A surface that mixes hydrophobic side chains, exposed backbone and charged groups poses a chemical problem: a binder must cover the nonpolar parts while finding partners for any polar atoms it takes out of water. Uracil phosphoribosyltransferase from Thermoprotei presented such a site to a nanobody.

Target sequence: MPLFVLSKPITLHFLTQLRSKNTDQITFRKTLVRLGRIIGYEILNMLDYNIIEVETPLGVKAKGVYIYDLENIVIISILRAATPLVEGLLKALPTARLGVIAASRKETQVNLGYPKEMEVEIFYNKIPEINIKDNVIIADPMIATASTMLKALNIIKDKKPKRIFIVSIIISEYGLKRILESYPDVNIITVSIDPELDNRGYILPGLGDAGDRAFG

Starting nanobody: EVQLVESGGGVVQPGGSLRLSCAASGFTFPPNYMYWYRQAAGIERELIASIHRLGVAIYVDSVKGRFTISRDNSENTMYLQMNSLRAEDTGLYYCTAFSYRRVGGRYQLFRYWGQGTLVTVSS

Here is the predicted structure of the unmutated complex.
Amino acid sequence: MPLFVLSKPITLHFLTQLRSKNTDQITFRKTLVRLGRIIGYEILNMLDYNIIEVETPLGVKAKGVYIYDLENIVIISILRAATPLVEGLLKALPTARLGVIAASRKETQVNLGYPKEMEVEIFYNKIPEINIKDNVIIADPMIATASTMLKALNIIKDKKPKRIFIVSIIISEYGLKRILESYPDVNIITVSIDPELDNRGYILPGLGDAGDRAFG
Amino acid sequence: EVQLVESGGGVVQPGGSLRLSCAASGFTFPPNYMYWYRQAAGIERELIASIHRLGVAIYVDSVKGRFTISRDNSENTMYLQMNSLRAEDTGLYYCTAFSYRRVGGRYQLFRYWGQGTLVTVSS
């Protein structure tokens, strides 16, 4: 399953805004929305479609495309940082059903070096029914150790959707390798693969804590 | 076969300059990101700079304003211009990049490192 690293000037423009420490909270949130919309359009290009005919107001038939898979999309928001990213995805995928997962990382795991497996606790899980026709998008702007994402994937895999997409803005090399090893068939869309995690499991160079930057 | 080869290291006085090169070969496509790391004696490697294939660069605070990363995609080569060198810049400098490719029916992420080039800043 492919990895898509979005490398166009527009996505890097927005990534630069997110990385800058000088970008204020409102701009940070709006930039996540804009990236979410771009990523949503990229996903639409990966979905199944039919060739159809439409009649123009001039009474002439024209051949076109209908992406029928767009009727079968579920977006899973990894709270809280994914909220504005998912807002943008919904602008591109307005008929998508929405689920949420909330988890927390235990700060007591700060040790010498970073942990191979960060302890994560899911404390809220509300997702719609998923079946074999559904394309599931799991969105989290920052994938560091991938501990939350791996737990979310475990839940979603058992429902046997048609496809799984992971959407991030920044994914660490470490987290990416963990996901690929456990779930080689998922589609991963990101803007950057960052090479390091610090001893607390934060991505470097990263952008800080996306939840704090978006919401305080 | 992917290879990264650094060059340009040497001995320089404080305040001096050096230009490091990293020649990349064996990539099917130019890597989206390339990185410079350094390693001082007794310390783990540290990221110092990154550059996207579109030329967008990021630096850690300790080198910002003194070092300039660049790349020439047509020559598949990355550079590090180091100015105003300090004794604490002494170390082994590595370039690194990722390759994402299918091996044994599975897509995998591979990280490649060069052998390193030594920079010594001393009086």
């Amino acid at each position: 399953m492919p990895l898509f690293v979005l490398s166009k000037p527009i996505t890097l423009h927005f990534l630069t805004q997110l990385r800058s420490k000088n970008t204020d909270q409102i701009t940070f949130r709006k930039t996540l929305v804009r990236l979410g919309r771009i990523i949503g359009y990229e996903i639409l290009n990966m979905l199944d479609y039919n060739i159809i005919e439409v009649e123009t107001p001039l009474g002439v038939k024209a051949k076109g495309v209908y992406i029928y898979d767009l009727e079968n999309i579920v977006i899973i928001s990894i709270l809280r940082a994914a909220t504005p990213l998912v807002e943008g995805l919904l602008k591109a995928l307005p008929t998508a059903r929405l689920g949420v997962i909330a988890a927390s990382r235990k700060e007591t795991q700060v040790n010498l070096g970073y942990p191979k497996e960060m302890e994560v606790e899911i404390f809220y899980n509300k997702i719609p029914e998923i079946n074999i026709k559904d394309n599931v998008i799991i969105a989290d702007p920052m994938i560091a150790t991938a501990s939350t994402m791996l737990k979310a994937l475990n839940i979603i895999k058992d429902k046997k959707p048609k496809r799984i997409f992971i959407v991030s803005i920044i994914i660490s090399e470490y987290g990416l390798k963990r996901i690929l090893e456990s779930y080689p068939d998922v589609n991963i869309i990101t803007v950057s693969i960052d090479p390091e995690l610090d001893n607390r499991g934060y991505i470097l160079p990263g952008l800080g804590d996306a939840g704090d930057r978006a919401f305080g | 076969e992917v290879q990264l080869v650094e060059s340009g290291g040497g001995v320089v006085q404080p305040g001096g300059s050096l230009r490091l090169s990293c020649a990349a070969s064996g990539f099917t496509f130019p890597p989206n990101y390339m990185y410079w790391y350094r390693q001082a004696a007794g310390i783990e490697r540290e990221l110092i700079a990154s550059i996207h294939r579109l030329g967008v660069a990021i630096y850690v605070d300790s080198v910002k304003g003194r070092f300039t990363i660049s790349r020439d995609n047509s020559e598949n080569t990355m550079y590090l211009q180091m100015n105003s060198l300090r004794a604490e810049d002494t170390g082994l400098y590595y370039c690194t990049a990722f390759s994402y490719r299918r091996v044994g029916g599975r897509y995998q992420l591979f990280r490649y490192w060069g052998q390193g080039t030594l920079v010594t800043v001393s009086s």

All structures and outcomes were computed rather than measured, with binding predicted from a model's score for the interface. Numbering is sequential along each chain and follows no antibody scheme.

The first variant, Val56→Thr/Arg111→Phe, was far inferior to the start by the score. Val56 in CDR2 had rested against target Leu12, while Arg111 in CDR3 had formed salt bridges with target Glu173 and Glu196. Phenylalanine cannot pair with these acids, a plausible cost, but the variant could not be placed reliably on the target.

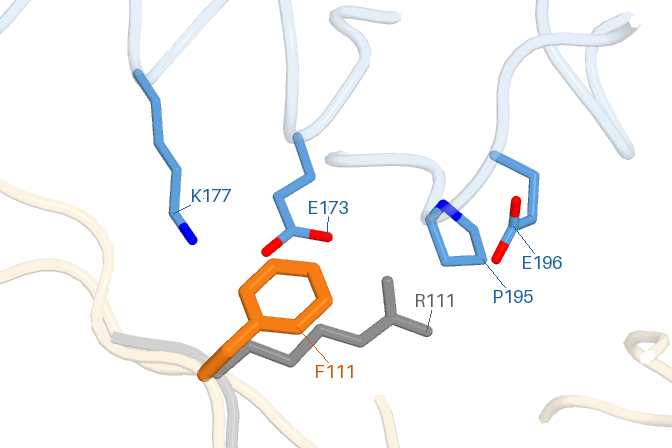
Arg111→Phe is overlaid on the earlier pose, with the old side chain gray, the new one orange and target Glu173, Lys177, Pro195 and Glu196 blue. Only one of the repeated predictions is pictured each time, with dashes for its possible hydrogen bonds; some don't hold up in repeat predictions, and the text doesn't count them.

Ile58→Val/Tyr100→Ile proved superior and became the best design so far. In CDR2, the shorter Val58 kept target Pro205 but gave up Arg19. In CDR3, Ile100 still touched target Leu3, without the tyrosine's backbone hydrogen bond or its contacts with target Pro2 and Leu180. Binder Tyr33 switched its hydrogen bond from target Val191 to Ser192. These changes, mostly losses, did not explain the gain.

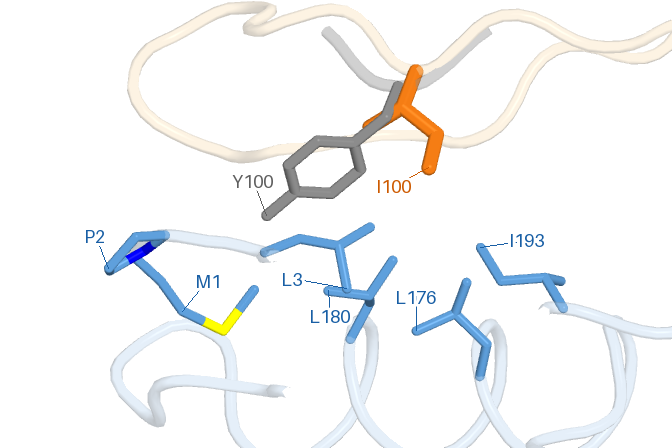
Tyr100→Ile is shown among target Pro2, Leu3, Leu180 and Ile193.

With Tyr35→Arg/Arg106→Ile/Tyr107→Ser, the design was far inferior. Tyr35 in CDR1 had lain against target Pro195 and hydrogen-bonded to the Ile193 backbone. In CDR3, Arg106 had touched target Pro184, and Tyr107 had covered target Met1 and Pro2. No dependable pose emerged. Aromatic rings stack well on proline, so losing Tyr35 may have contributed.

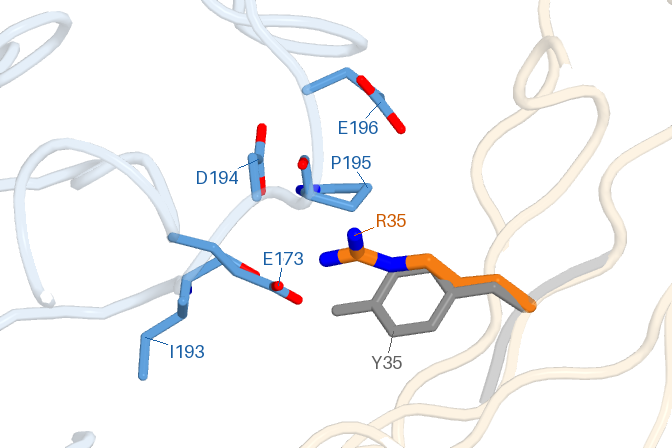
Tyr35→Arg is overlaid on the earlier pose near target Ile193, Pro195 and Glu196.

The score ranked Asn32→Asp/Arg106→Glu as inferior. Asp32 in CDR1 hydrogen-bonded to target Ser7, which the asparagine had only grazed, but Glu106 lost the arginine's contact with target Pro184. That loss, or the added negative charge, may have outweighed the new bond.

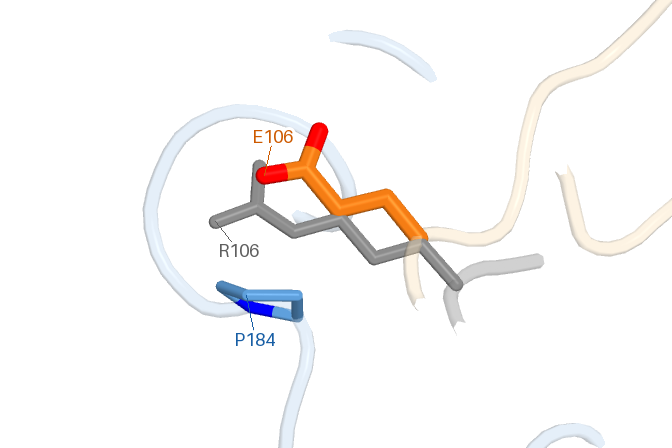
Arg106→Glu appears with target Pro184.

His52→Thr/Ile100→Lys was inferior by a wide margin. His52 in CDR2 had hydrogen-bonded to target Ser7 and packed against Leu12, while binder Ile100 had met target Leu3. Threonine may have been too short, and lysine's charge ill suited to a nonpolar patch, although the variant's placement was too uncertain to tell.

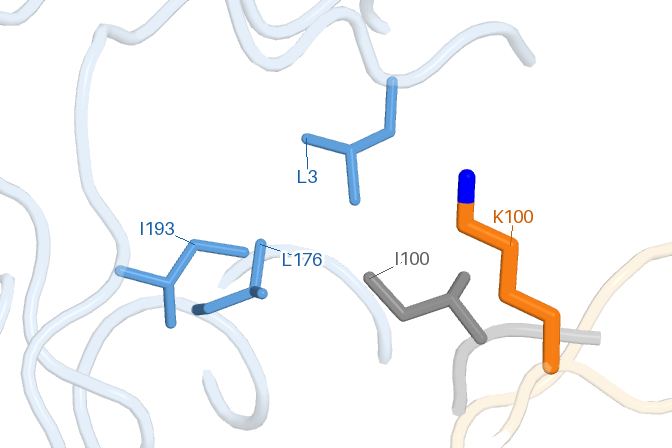
Ile100→Lys is overlaid on the earlier pose beside target Leu3, Leu176 and Ile193.

The variant Tyr35→Asn/His52→Thr/Arg111→His was also far inferior. It removed the ring lying on target Pro195, the histidine bonded to target Ser7 and the arginine paired with target Glu173. With all three binding loops altered and no reliable pose, the cost could not be assigned to one substitution.

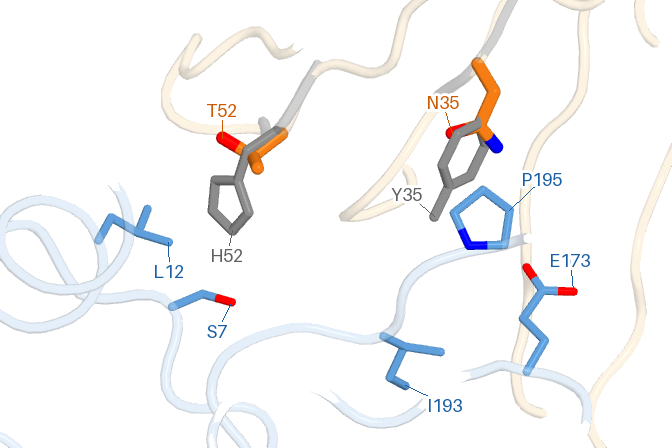
His52→Thr and Tyr35→Asn are overlaid on the earlier pose with target Ser7, Leu12, Ile193 and Pro195.

Phe98→Met/Tyr107→Val was superior by the score, and both CDR3 substitutions were carried forward. Met98 packed against target Ile193, as phenylalanine had. Val107 kept target Met1 and exchanged Pro2 for Leu3. A compact hydrophobic side chain may have fitted the target's N-terminal segment better, though its effect was not isolated.

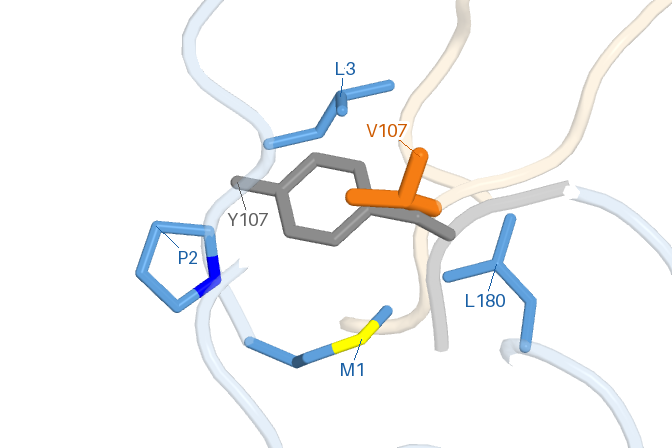
Tyr107→Val is shown with target Met1, Pro2, Leu3 and Leu180.

Ser50→Asp/Val56→Asn/Arg102→Tyr gave a far inferior design. The original residues had only brushed target Pro205, Thr16 and Met1, respectively, and the variant had no trustworthy pose, so contacts explained little. One possibility was that the new polar groups in CDR2 would have had to shed water without finding partners.

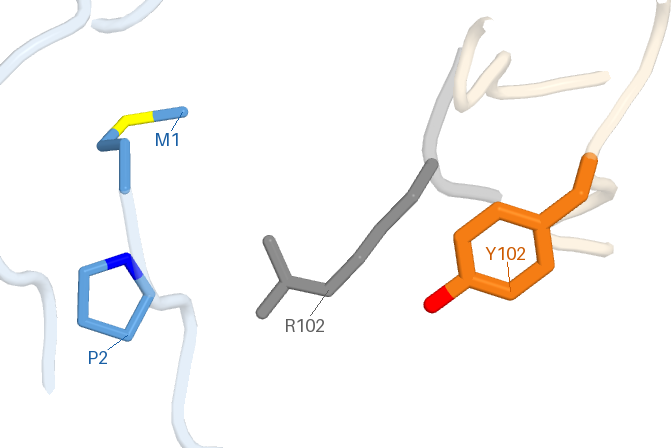
Arg102→Tyr is overlaid on the earlier pose near target Met1 and Pro2.

Next came Asn32→Asp/Leu109→Gly, which was greatly inferior. Asn32 had made only glancing contacts, whereas Leu109 in CDR3 had packed against target Leu176 and Lys177. The new complex could not be modelled with confidence. Glycine removes that packing and loosens a loop, making it the likelier cause, especially as Asp32 had earlier accompanied a smaller decline.

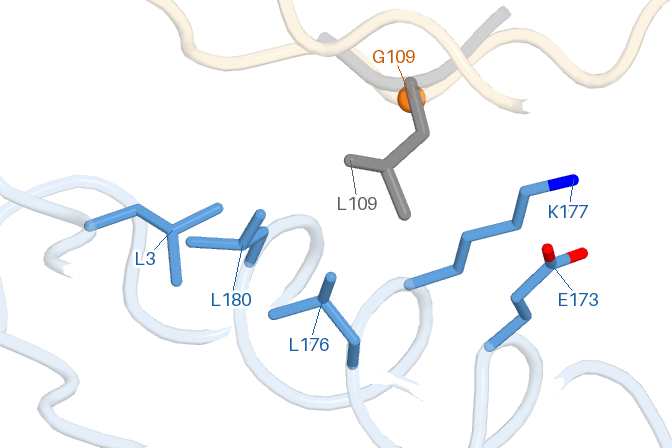
Leu109→Gly appears beside target Leu176, Lys177 and Leu180.

Arg53→Lys/Ile100→Tyr was inferior to the best design so far. Tyr100 reached target Val5 and Ile193 as well as Leu3, but Lys53 in CDR2 lost the arginine's hydrogen bond to the target Ser7 backbone and found no lasting contact. The lysine may have cost more than the broader packing returned.

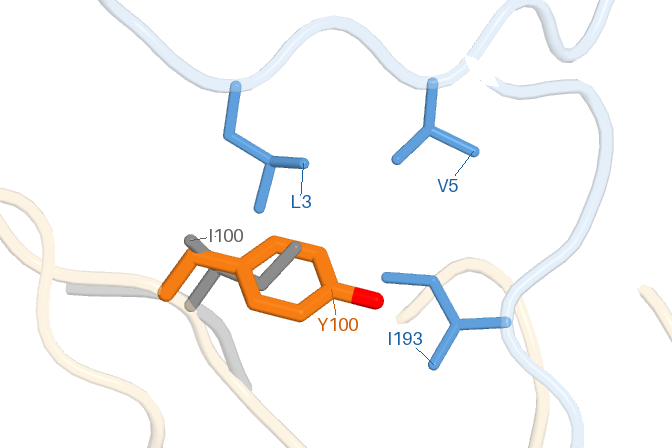
Ile100→Tyr is shown with target Leu3, Val5 and Ile193.

His52→Arg/Ile100→Tyr/Arg101→Tyr scored as superior and became the best design so far. Arg52 gave up the histidine's packing but kept a hydrogen bond to target Ser7 and added one to the Val191 backbone. Tyr100 again spanned target Leu3, Val5 and Ile193, and binder Tyr33 gained packing and a backbone hydrogen bond at Ile193. Binder position 101 had no steady contact before or after. Since Tyr100 had also appeared in an inferior variant, arginine's long reach to the backbone was a plausible contributor.

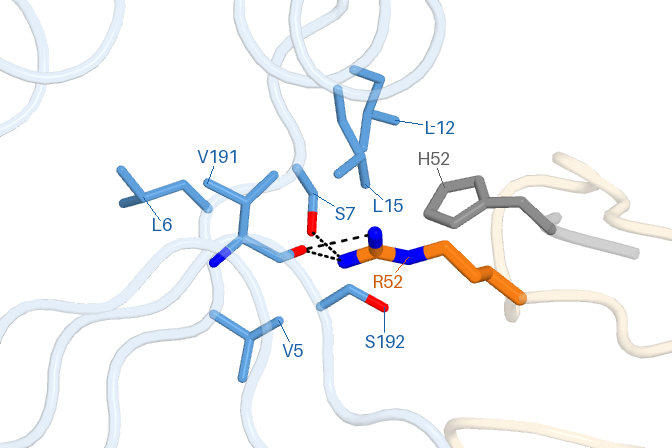
His52→Arg appears among target Ser7, Leu12, Val191 and Ser192.

The pair Arg53→Glu/Met98→Phe was superior in turn and was retained. Arg53 had by now no stable contact, whereas Glu53 lay against target Ser7. Phe98 touched target Glu173 and Ile193, just as methionine had, perhaps filling the space more rigidly. Elsewhere, binder Leu54 regained target Pro9 and binder Leu109 reached target Leu180, while some packing on target Arg19 and Glu173 was lost.

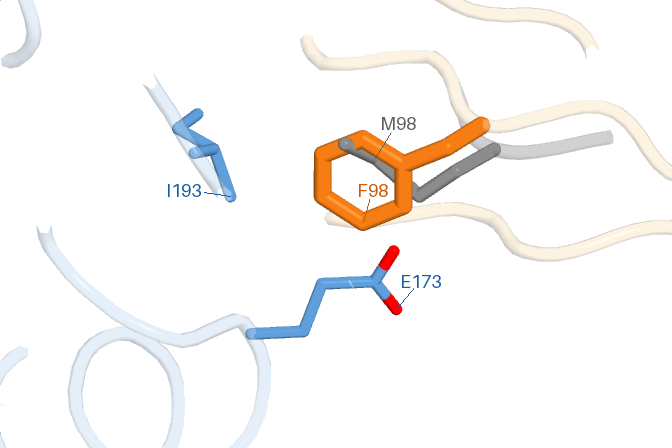
Met98→Phe is shown beside target Glu173 and Ile193.

By the score, Phe98→Arg/Tyr100→Phe was far inferior. Arg98 formed a salt bridge with target Glu173, but it left Ile193 and approached the like charge of Lys177. Binder Phe100 kept target Ile193 while losing Leu3 and Val5. The new ion pair apparently could not pay for nearby repulsion and thinner hydrophobic packing.

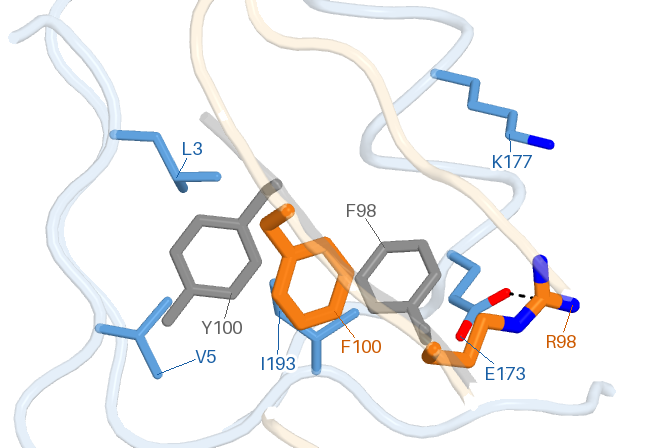
Tyr100→Phe and Phe98→Arg appear with target Leu3, Val5, Glu173, Lys177 and Ile193.

Tyr35→His/Arg102→Tyr/Arg111→Lys was about level with the best design so far and was not adopted. His35 kept a ring on target Pro195, and Lys111 kept the salt bridge to target Glu173, which may explain why both were tolerated. Tyr102 extended the arginine's contact with target Met1 to Pro2 and hydrogen-bonded to the Leu3 backbone, without net benefit to the variant.

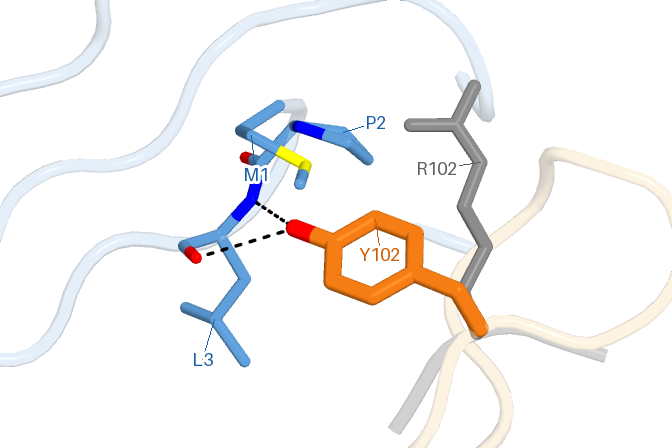
Arg102→Tyr is shown with target Met1, Pro2 and Leu3.

Arg52→His/Val107→Tyr restored two starting residues and was far inferior. His52 contacted target Ser7 and Leu12 but lacked the arginine's bond to the Val191 backbone. Tyr107 kept target Pro2 and Leu3, gaining Met1 but losing the valine's contact with Leu180. This result supported the earlier changes at these positions without separating their contributions.

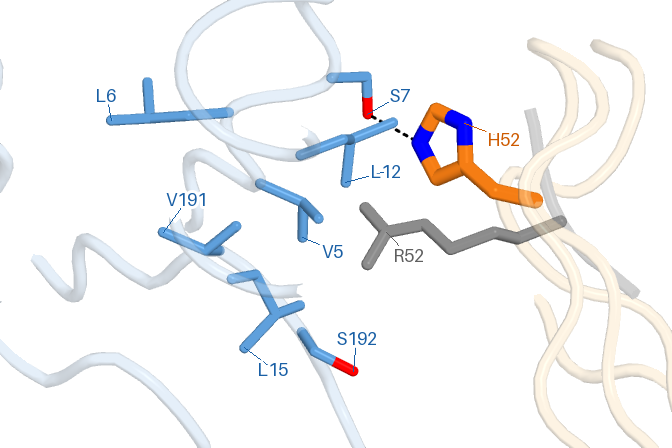
Arg52→His appears near target Ser7, Leu12 and Val191.

The substitutions Tyr35→Gly/Arg106→Met left the design much inferior. Gly35 had no side chain to cover target Pro195, and Met106 touched target Met1 in place of Pro184. Binder Tyr33 moved onto target Pro195, surrendering its packing and hydrogen bond at Ile193. The missing ring may thus have disturbed neighbouring contacts too.

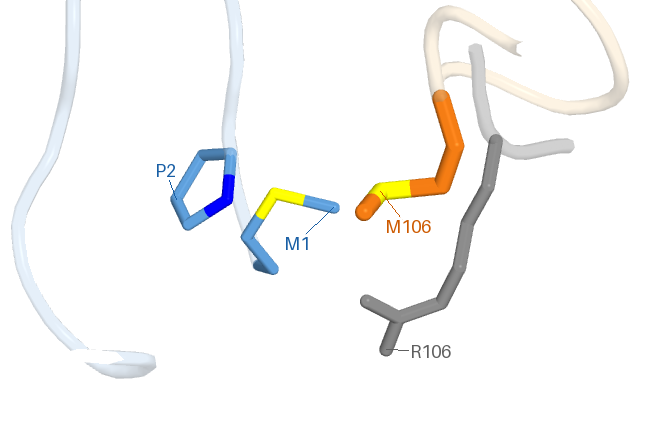
Arg106→Met is shown near target Met1 and Pro2, with the old binder laid onto the new pose.

The best design overall came from the Arg53→Glu/Met98→Phe variant. It was far superior to the start by the score, had a confidently predicted interface and carried the net substitutions His52→Arg/Arg53→Glu/Ile58→Val/Arg101→Tyr/Tyr107→Val.

Final sequence: EVQLVESGGGVVQPGGSLRLSCAASGFTFPPNYMYWYRQAAGIERELIASIRELGVAVYVDSVKGRFTISRDNSENTMYLQMNSLRAEDTGLYYCTAFSYYRVGGRVQLFRYWGQGTLVTVSS

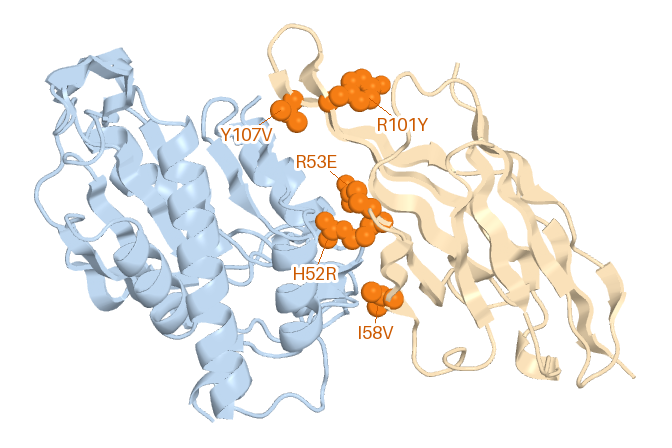
The whole final complex is shown with the target pale blue, the binder pale orange and side chains that differ from the start as orange spheres.

Because substitutions always came in groups, preferences at single positions remained inferences. The predictions favored a largely hydrophobic CDR3 face: Phe98 or methionine on target Ile193, Tyr100 across target Leu3, Val5 and Ile193 (though isoleucine served earlier), a compact Val107 near the target's N-terminus, and Leu109 against the helix bearing target Leu176 and Leu180. Around this face they favored a ring at binder position 35 on target Pro195, a positive charge at binder position 111 for target Glu173, and the long donor Arg52 for the target Val191 backbone. Binder Tyr33 and Tyr37, never varied, supplied hydrogen bonds to target Ile193 and Glu196. The predictions disfavored variants that put positive charges at binder positions 98 or 100, glycine at 35 or 109, or threonine at 52, and those that removed the positive charge at 111.